User: The target is a YdhG-like domain-containing protein from Actinomycetota.

Target sequence: MGTIDDYLDRLGPEQRAPLQRVVDVARRIAPDAEEGTSYGMPALRLGGRPLIGITASAQHLSVFPFSPAVVEAVAPDLPGFSLSKGTIRFTAEQPVPDAVVERLVTLRRAELEG

Starting minibinder: GPDEIDPKNANFSILLKAAERIIFILEGGKPLTPVQRRFANNTIAAGERLIRISKDKDVAALARRMVKTVKALKKAVDQ

Computed backbone of the complex, before any changes:
Amino acid sequence: MGTIDDYLDRLGPEQRAPLQRVVDVARRIAPDAEEGTSYGMPALRLGGRPLIGITASAQHLSVFPFSPAVVEAVAPDLPGFSLSKGTIRFTAEQPVPDAVVERLVTLRRAELEG
Amino acid sequence: GPDEIDPKNANFSILLKAAERIIFILEGGKPLTPVQRRFANNTIAAGERLIRISKDKDVAALARRMVKTVKALKKAVDQ
Repeated sequence: MGTIDDYLDRLGPEQRAPLQRVVDVARRIAPDAEEGTSYGMPALRLGGRPLIGITASAQHLSVFPFSPAVVEAVAPDLPGFSLSKGTIRFTAEQPVPDAVVERLVTLRRAELEG
Repeated sequence: GPDEIDPKNANFSILLKAAERIIFILEGGKPLTPVQRRFANNTIAAGERLIRISKDKDVAALARRMVKTVKALKKAVDQ
């Protein structure tokens, strides 16, 4: 069962594309991560623990690295984005740059490994 | 120790780590020890506090998801 793939397939193309991009980048950084659910949201998981989660709403898209430290570390690279302690909000018009996704996934993976 | 949380003083980062740990334990499916049961209950209490007091609506929303997940898993283990 491809939980993330099923979730993305249900989205309209404008929401799907930028979220699919985040997931594709994350899979390159963590090819051993598995699709699943964490806290009721679609997530990539590493060793049974949440690596990143994604959601879409009418107002925005979100990626959750499940770590305030990771959000804080990448925040200087995300001027103009709406951030919270655990959440990076974005839109199709302002997607998260691939380099920032690479960095947040790398940092979160390091937390889980070590 | 590592299976402890102070529900009156936990910040969001501490709650996230506690939830990850207690969910790992609960997903093992064994009856909880008394220490683990206290940890589960305190993690729930910490999450419920952050739902009430957090000014960050994403923190509150994730805390709500965590509490729901821990309660459901705890109920399943207690059966």

Reply: All structures here are computed, so every effect on binding is a prediction rather than a measurement.

User: What does p.Leu16Thr do? In the binder's first helix, Leu16 rests against target Phe66 and Pro68.

Reply: Predicted affinity is about the same, so the starting design remains the current lead. Thr16 keeps only target Pro68. Among other shifts, binder Leu62 trades target Tyr39 and Phe66 for Phe64 and Gly86, so gains may offset losses.

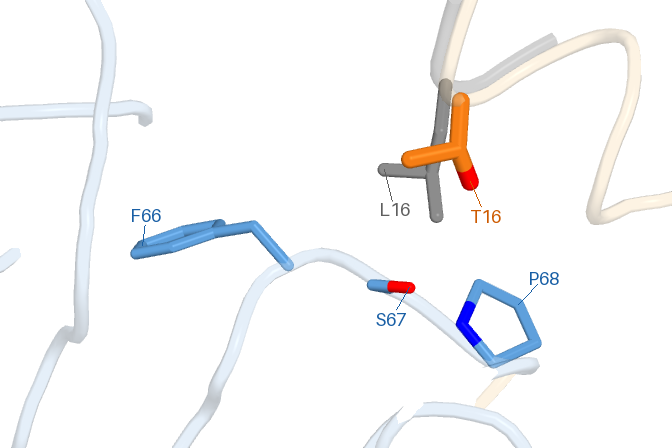
The p.Leu16Thr site, with the old side chain gray, the new one orange, and target Phe66, Ser67 and Pro68 blue. These views use one predicted model apiece and draw its polar contacts as dashes; the text goes by what most predictions agree on, which may be fewer bonds.

User: And p.Ser13Lys? Ser13, in the same helix, touches target Pro68.

Reply: This mutant is predicted to bind worse. Lys13 only grazes the proline, suggesting that a long, charged chain fits against the ring less well than a small one.

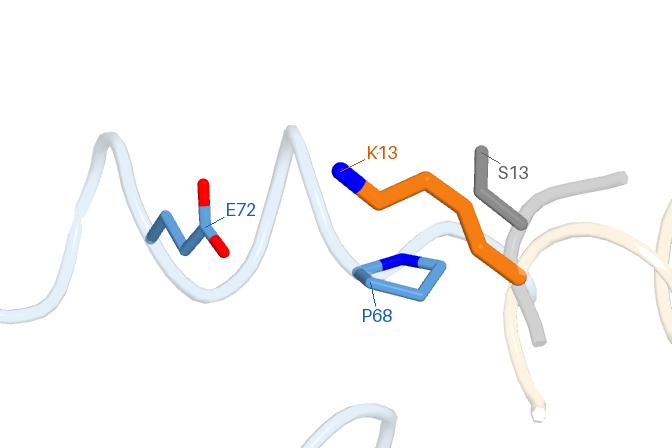
The p.Ser13Lys site with target Pro68 and Glu72.

User: What about p.Leu16Trp, enlarging the leucine that meets target Phe66 and Pro68?

Reply: It is expected to hurt. Trp16 reaches target Tyr39 and Phe66, hydrogen-bonding to the latter's backbone, but leaves Pro68. Binder Glu20 also loses target Pro50, so the bulky ring may unsettle its neighbours.

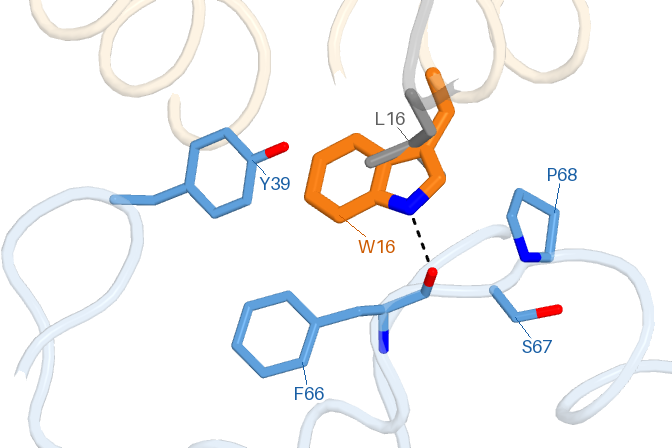
The p.Leu16Trp site with target Tyr39, Phe66, Ser67 and Pro68.

User: Does p.Pro2Ile matter? This loop proline has no lasting target contact.

Reply: Predicted binding is essentially unchanged. Ile2 makes no lasting contact either, which probably explains the tolerance, although binder Leu62 loses target Phe66.

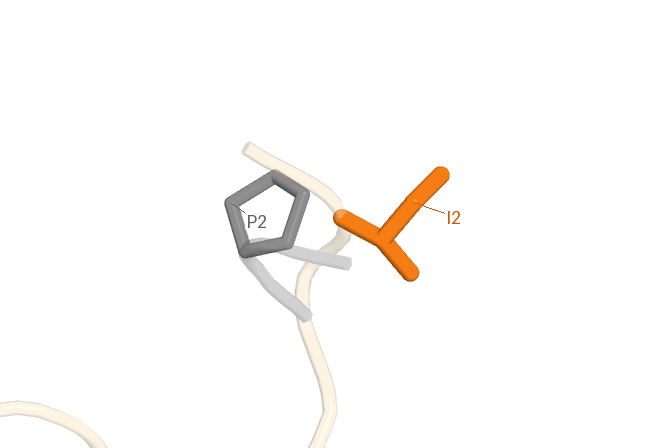
The p.Pro2Ile site, with no target residue near enough to draw.

User: How about p.Leu73Lys, at a third-helix position that does not engage the target?

Reply: It is predicted to bind better and becomes the current lead. Lys73 forms no stable contact with the target, so the contacts do not explain the gain.

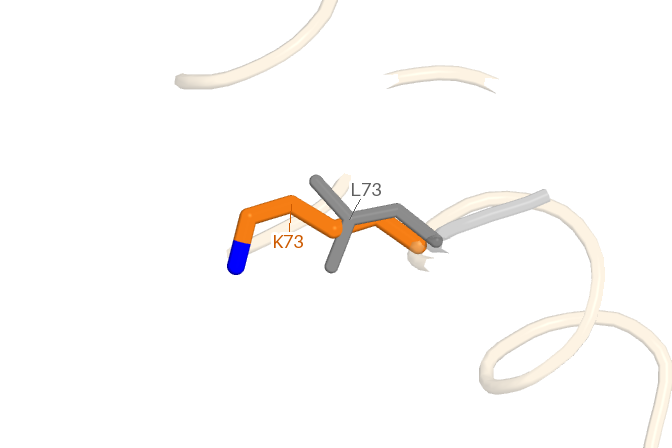
The p.Leu73Lys site, with no target residue in range.

User: What if p.Leu16Gln and p.Glu20Gln come together? In the current lead, Leu16 touches target Pro68, while Glu20 lies against target Pro50 and forms a salt bridge with target Arg108.

Reply: Predicted affinity is far lower, and the binder cannot be placed reliably. Removing the bridging charge or putting a long polar chain beside the proline could be responsible, but the effects cannot be separated.

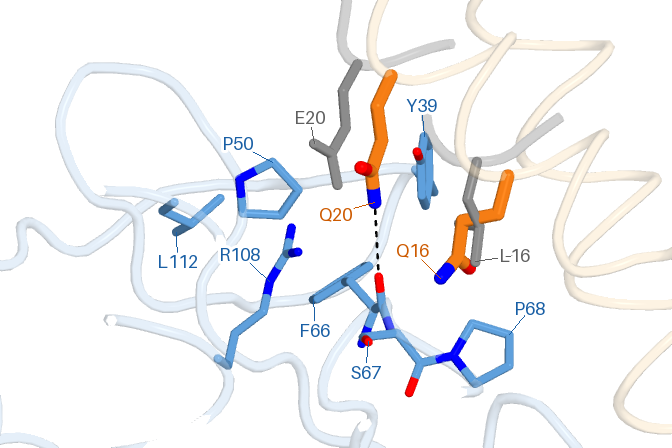
The p.Leu16Gln and p.Glu20Gln sites with target residues including Pro50, Pro68 and Arg108.

User: And p.Arg65Thr? From the third helix, Arg65 hydrogen-bonds to the backbone of target Tyr39 and Gly40 and leans on Tyr39 and Met41.

Reply: The modelled interface deteriorates sharply. Thr65 still touches target Tyr39, but both hydrogen bonds and the Met41 contact disappear. Threonine is probably too short to reach that backbone.

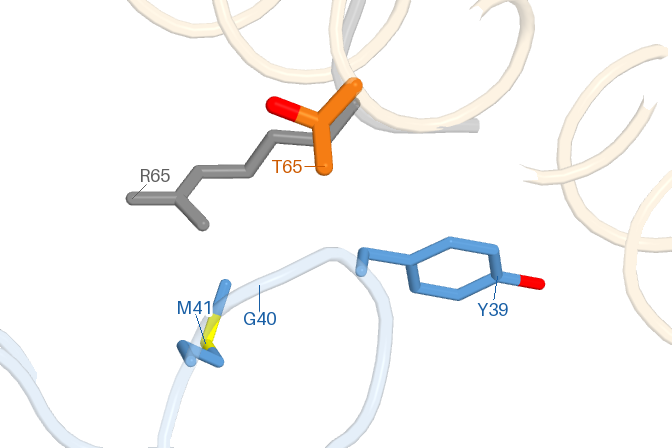
The p.Arg65Thr site with target Tyr39, Gly40 and Met41.

User: What happens with p.Pro7Ala, in a loop position with no persistent target contact?

Reply: This mutant is predicted to bind more weakly. Ala7 makes no such contact either. Proline's ring may stiffen the loop usefully, though the contacts give no evidence for this.

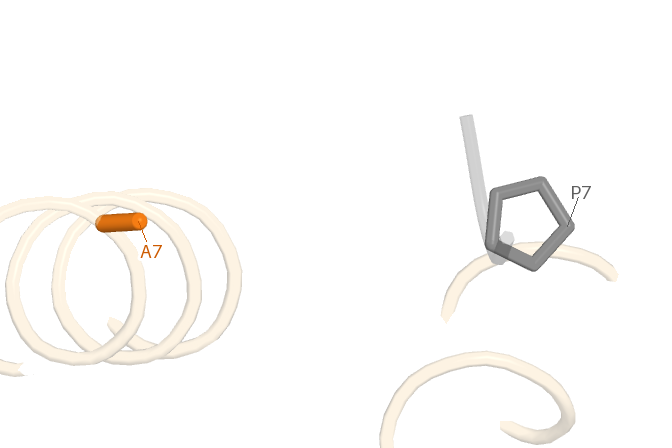
The p.Pro7Ala site, with the old binder laid onto the new pose and no target residue nearby.

User: How does p.Val59Leu fare? Val59, in the third helix, sits against target Lys85.

Reply: Predicted affinity is lower. Leu59 keeps that contact, but binder Phe12, Ala19 and Asp58 lose interactions with target Lys85, Tyr39 and Ser84, respectively. The larger side chain may nudge the binder out of position.

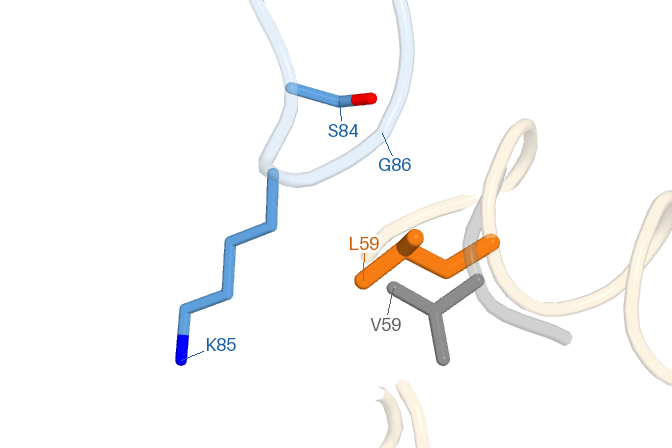
The p.Val59Leu site with target Ser84, Lys85 and Gly86.

User: What about p.Arg65Val, replacing the arginine that bonds to target Tyr39 and Gly40?

Reply: It is expected to hurt badly. Val65 touches only target Tyr39, and binder Asp58 loses target Ser84. Valine's side chain cannot donate hydrogen bonds, and nonpolar contact alone seems insufficient here.

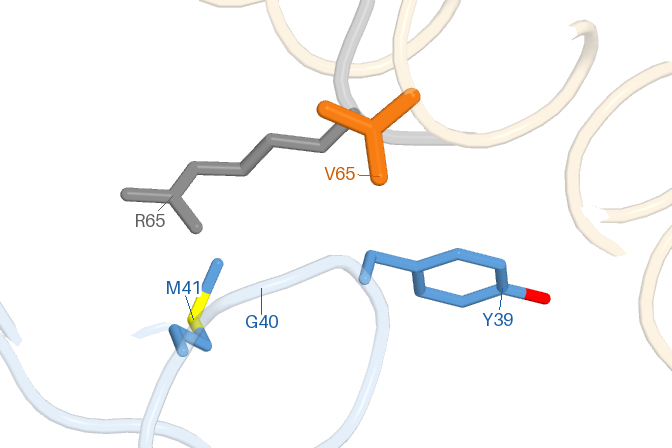
The p.Arg65Val site with target Tyr39, Gly40 and Met41.

User: And p.Asp58Asn? In the third helix, Asp58 hydrogen-bonds to target Ser84, touches target Thr87 and pairs with target Arg89.

Reply: Predicted affinity holds about level, and the current lead stays. Asn58 loses the salt bridge but hydrogen-bonds to target Ser84, Thr87 and the Lys85 backbone, which plausibly compensates.

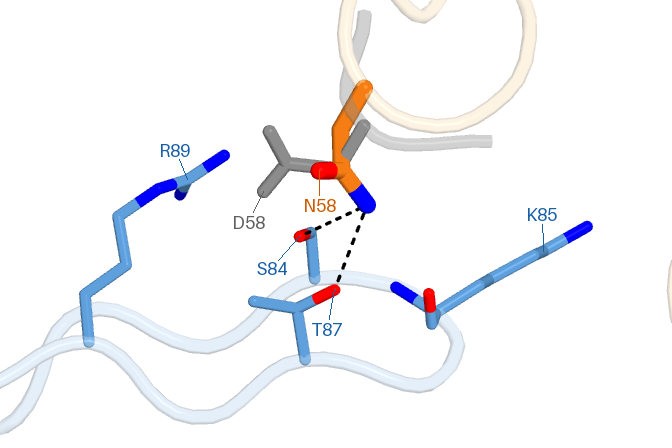
The p.Asp58Asn site with target Ser84, Lys85, Thr87 and Arg89.

User: What does p.Leu16Thr do with binder Lys73 present, where Leu16 touches just target Pro68?

Reply: Here it is predicted to bind more tightly and joins the current lead. Thr16 keeps target Pro68, so a compact residue apparently suffices. Binder Leu62 gains target Phe64 and Gly86, but it also does so in the earlier threonine and tryptophan mutants, so that shift alone cannot explain the benefit.

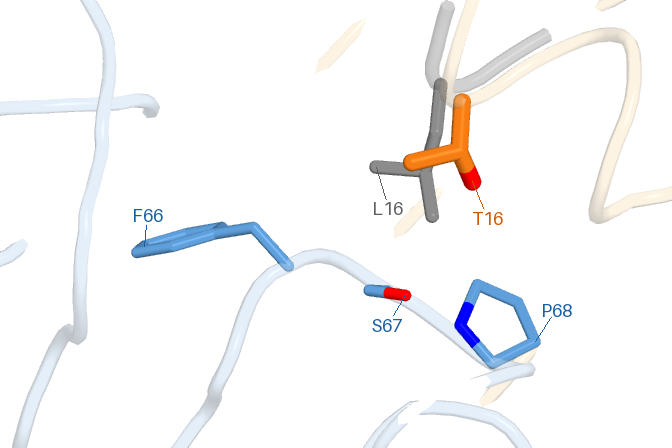
The p.Leu16Thr site with target Phe66, Ser67 and Pro68.

User: How about p.Ile23Val? Ile23, in the first helix, presses against target Tyr39.

Reply: The modelled interface improves, and the replacement is carried forward. Val23 hardly reaches the tyrosine, but binder Ala19 now touches it and the backbone of binder Glu20 hydrogen-bonds to it. Trimming a methyl group may let the ring settle closer to the helix.

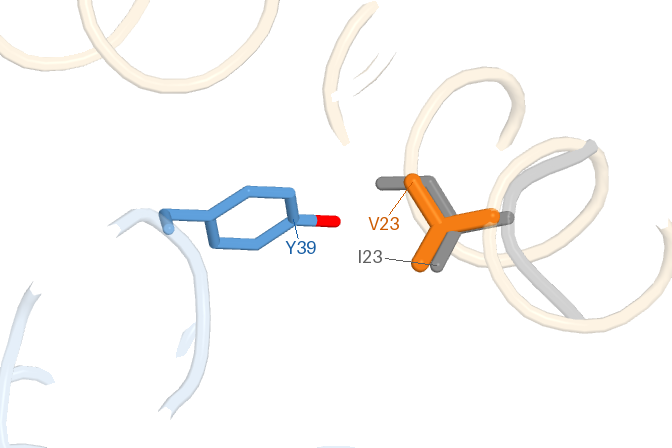
The p.Ile23Val site with target Tyr39.

User: And p.Ile14Glu, at a first-helix position without a regular target partner?

Reply: It is predicted to bind about equally well and is not kept. Glu14 finds no partner either, so the added charge probably matters little to the interface.

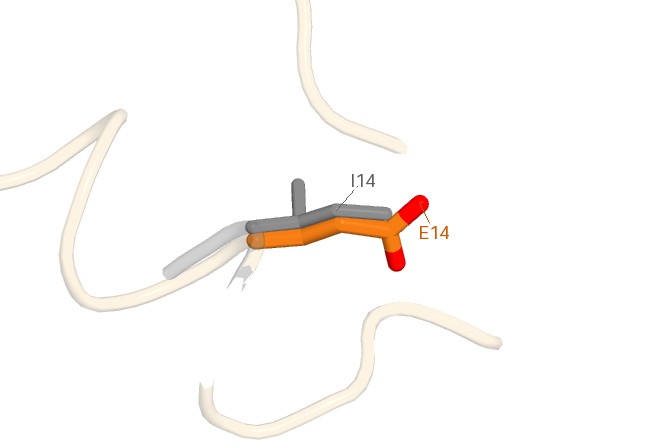
The p.Ile14Glu site, with no target residue close enough to show.

User: What does p.Thr69Glu do? Thr69, in the third helix, touches target Tyr39.

Reply: Expected binding scarcely changes, so the current lead stands. Glu69 keeps the tyrosine contact, and its charge appears to add nothing.

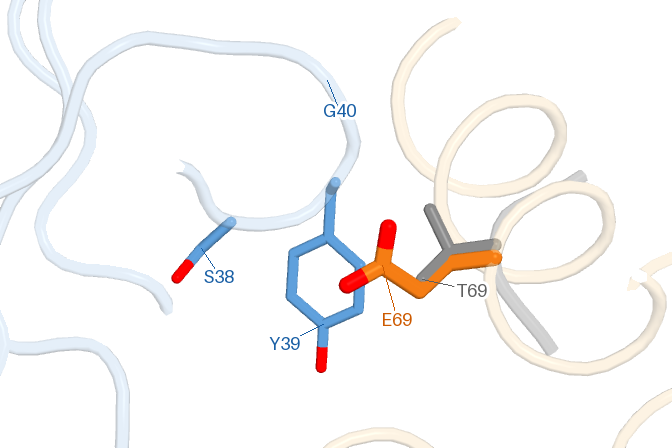
The p.Thr69Glu site with target Ser38, Tyr39 and Gly40.

User: What about p.Arg65Trp, where arginine engages target Tyr39, Gly40 and Met41?

Reply: This mutant is predicted to bind far worse, with no dependable bound arrangement. Alongside threonine and valine, it suggests that the site needs arginine's flexible reach and multiple hydrogen-bond donors, which bulk cannot replace.

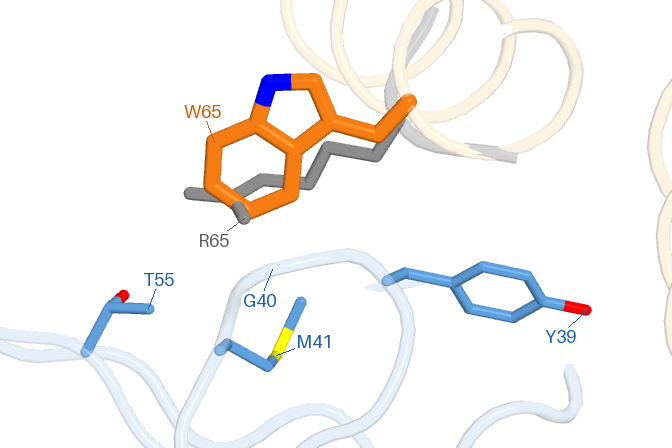
The p.Arg65Trp site with target Tyr39, Gly40, Met41 and Thr55.

User: And p.Thr69Ser, shrinking the threonine beside target Tyr39?

Reply: Predicted affinity is similar, and threonine stays. Ser69 still meets the tyrosine, as glutamate does, so this contact seems undemanding.

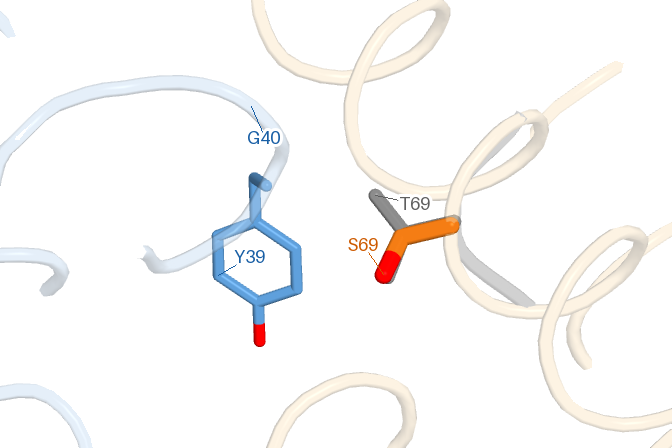
The p.Thr69Ser site with target Tyr39 and Gly40.

User: How does p.Asp56His fare? In the current lead, this loop aspartate only brushes target Ser84 and Lys85.

Reply: It is expected to hurt. His56 makes only a glancing contact with target Lys85. Such faint contacts explain little, though losing a negative charge near the lysine may contribute.

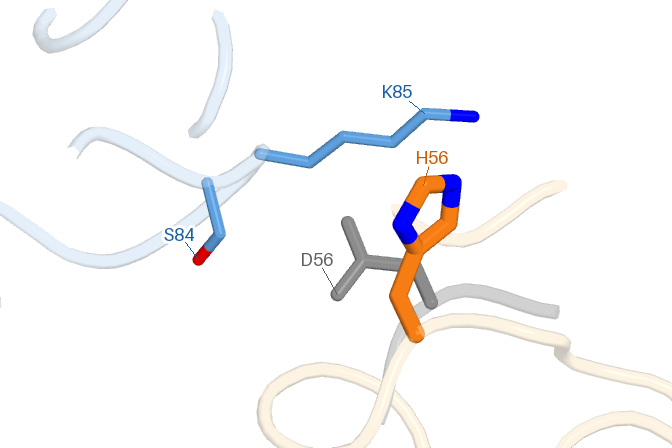
The p.Asp56His site with target Ser84 and Lys85.

User: What about p.Ile14Glu with p.Asp58Gly? Ile14 has no regular target partner, while Asp58 engages target Ser84, Thr87 and Arg89.

Reply: Predicted affinity is higher, and both replacements enter the current lead. Glu14 remains unengaged and Gly58 only skims the three target residues. Binder Asp56, however, now rests against target Ser84 and hydrogen-bonds to it and to the target Lys85 backbone, perhaps because glycine leaves room. Since p.Ile14Glu alone is neutral, p.Asp58Gly is the likelier cause, though it is not tested by itself.

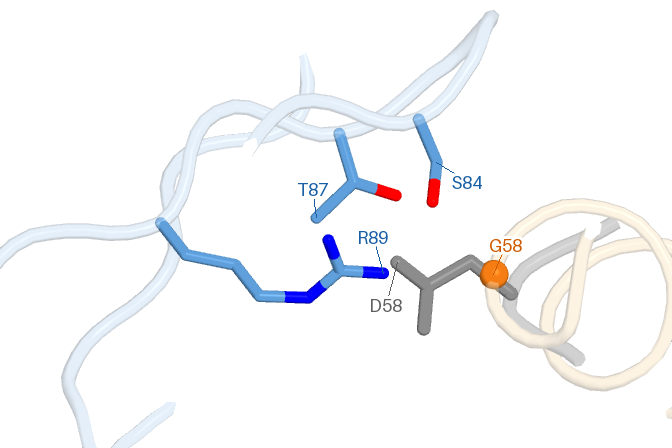
The p.Asp58Gly site with target Ser84, Thr87 and Arg89.

User: Which design is best overall?

Reply: The one combining p.Ile14Glu, p.Leu16Thr, p.Ile23Val, p.Asp58Gly and p.Leu73Lys. It is predicted to bind far better than the start, with a confidently modelled interface.

Its sequence: GPDEIDPKNANFSELTKAAERIVFILEGGKPLTPVQRRFANNTIAAGERLIRISKDKGVAALARRMVKTVKAKKKAVDQ

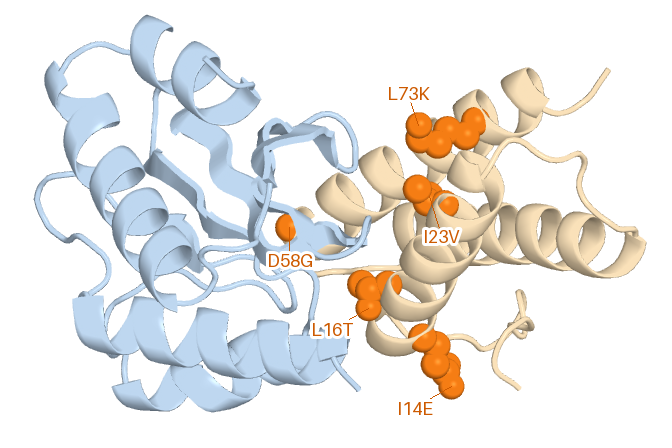
The whole complex, with the target pale blue, the binder pale orange and the side chains that differ from the start as orange spheres.

User: What does this target want from a binder?

Reply: The predictions most clearly favor arginine at binder position 65, bonding to the backbone of target Tyr39 and Gly40. Binder Ala19, Met66 and the more tolerant Thr69 surround that tyrosine, with valine preferred to isoleucine at position 23. Binder Glu20 and Glu27 form salt bridges with target Arg108 and Arg45, respectively, though neither is tested alone.

Binder Phe12 and a compact Thr16 cover target Pro68, while binder Leu62 meets target Phe64 and Gly86. Along target Ser84 and Lys85, the models favor binder Asp56 for hydrogen bonds, Val59 for a close fit and probably Gly58 for room. They also prefer binder Pro7 and Lys73, for reasons the contacts leave open.

In the binder, the predictions argue against replacing Arg65, introducing the larger Lys13, Trp16, His56 or Leu59, or placing glutamine at both 16 and 20.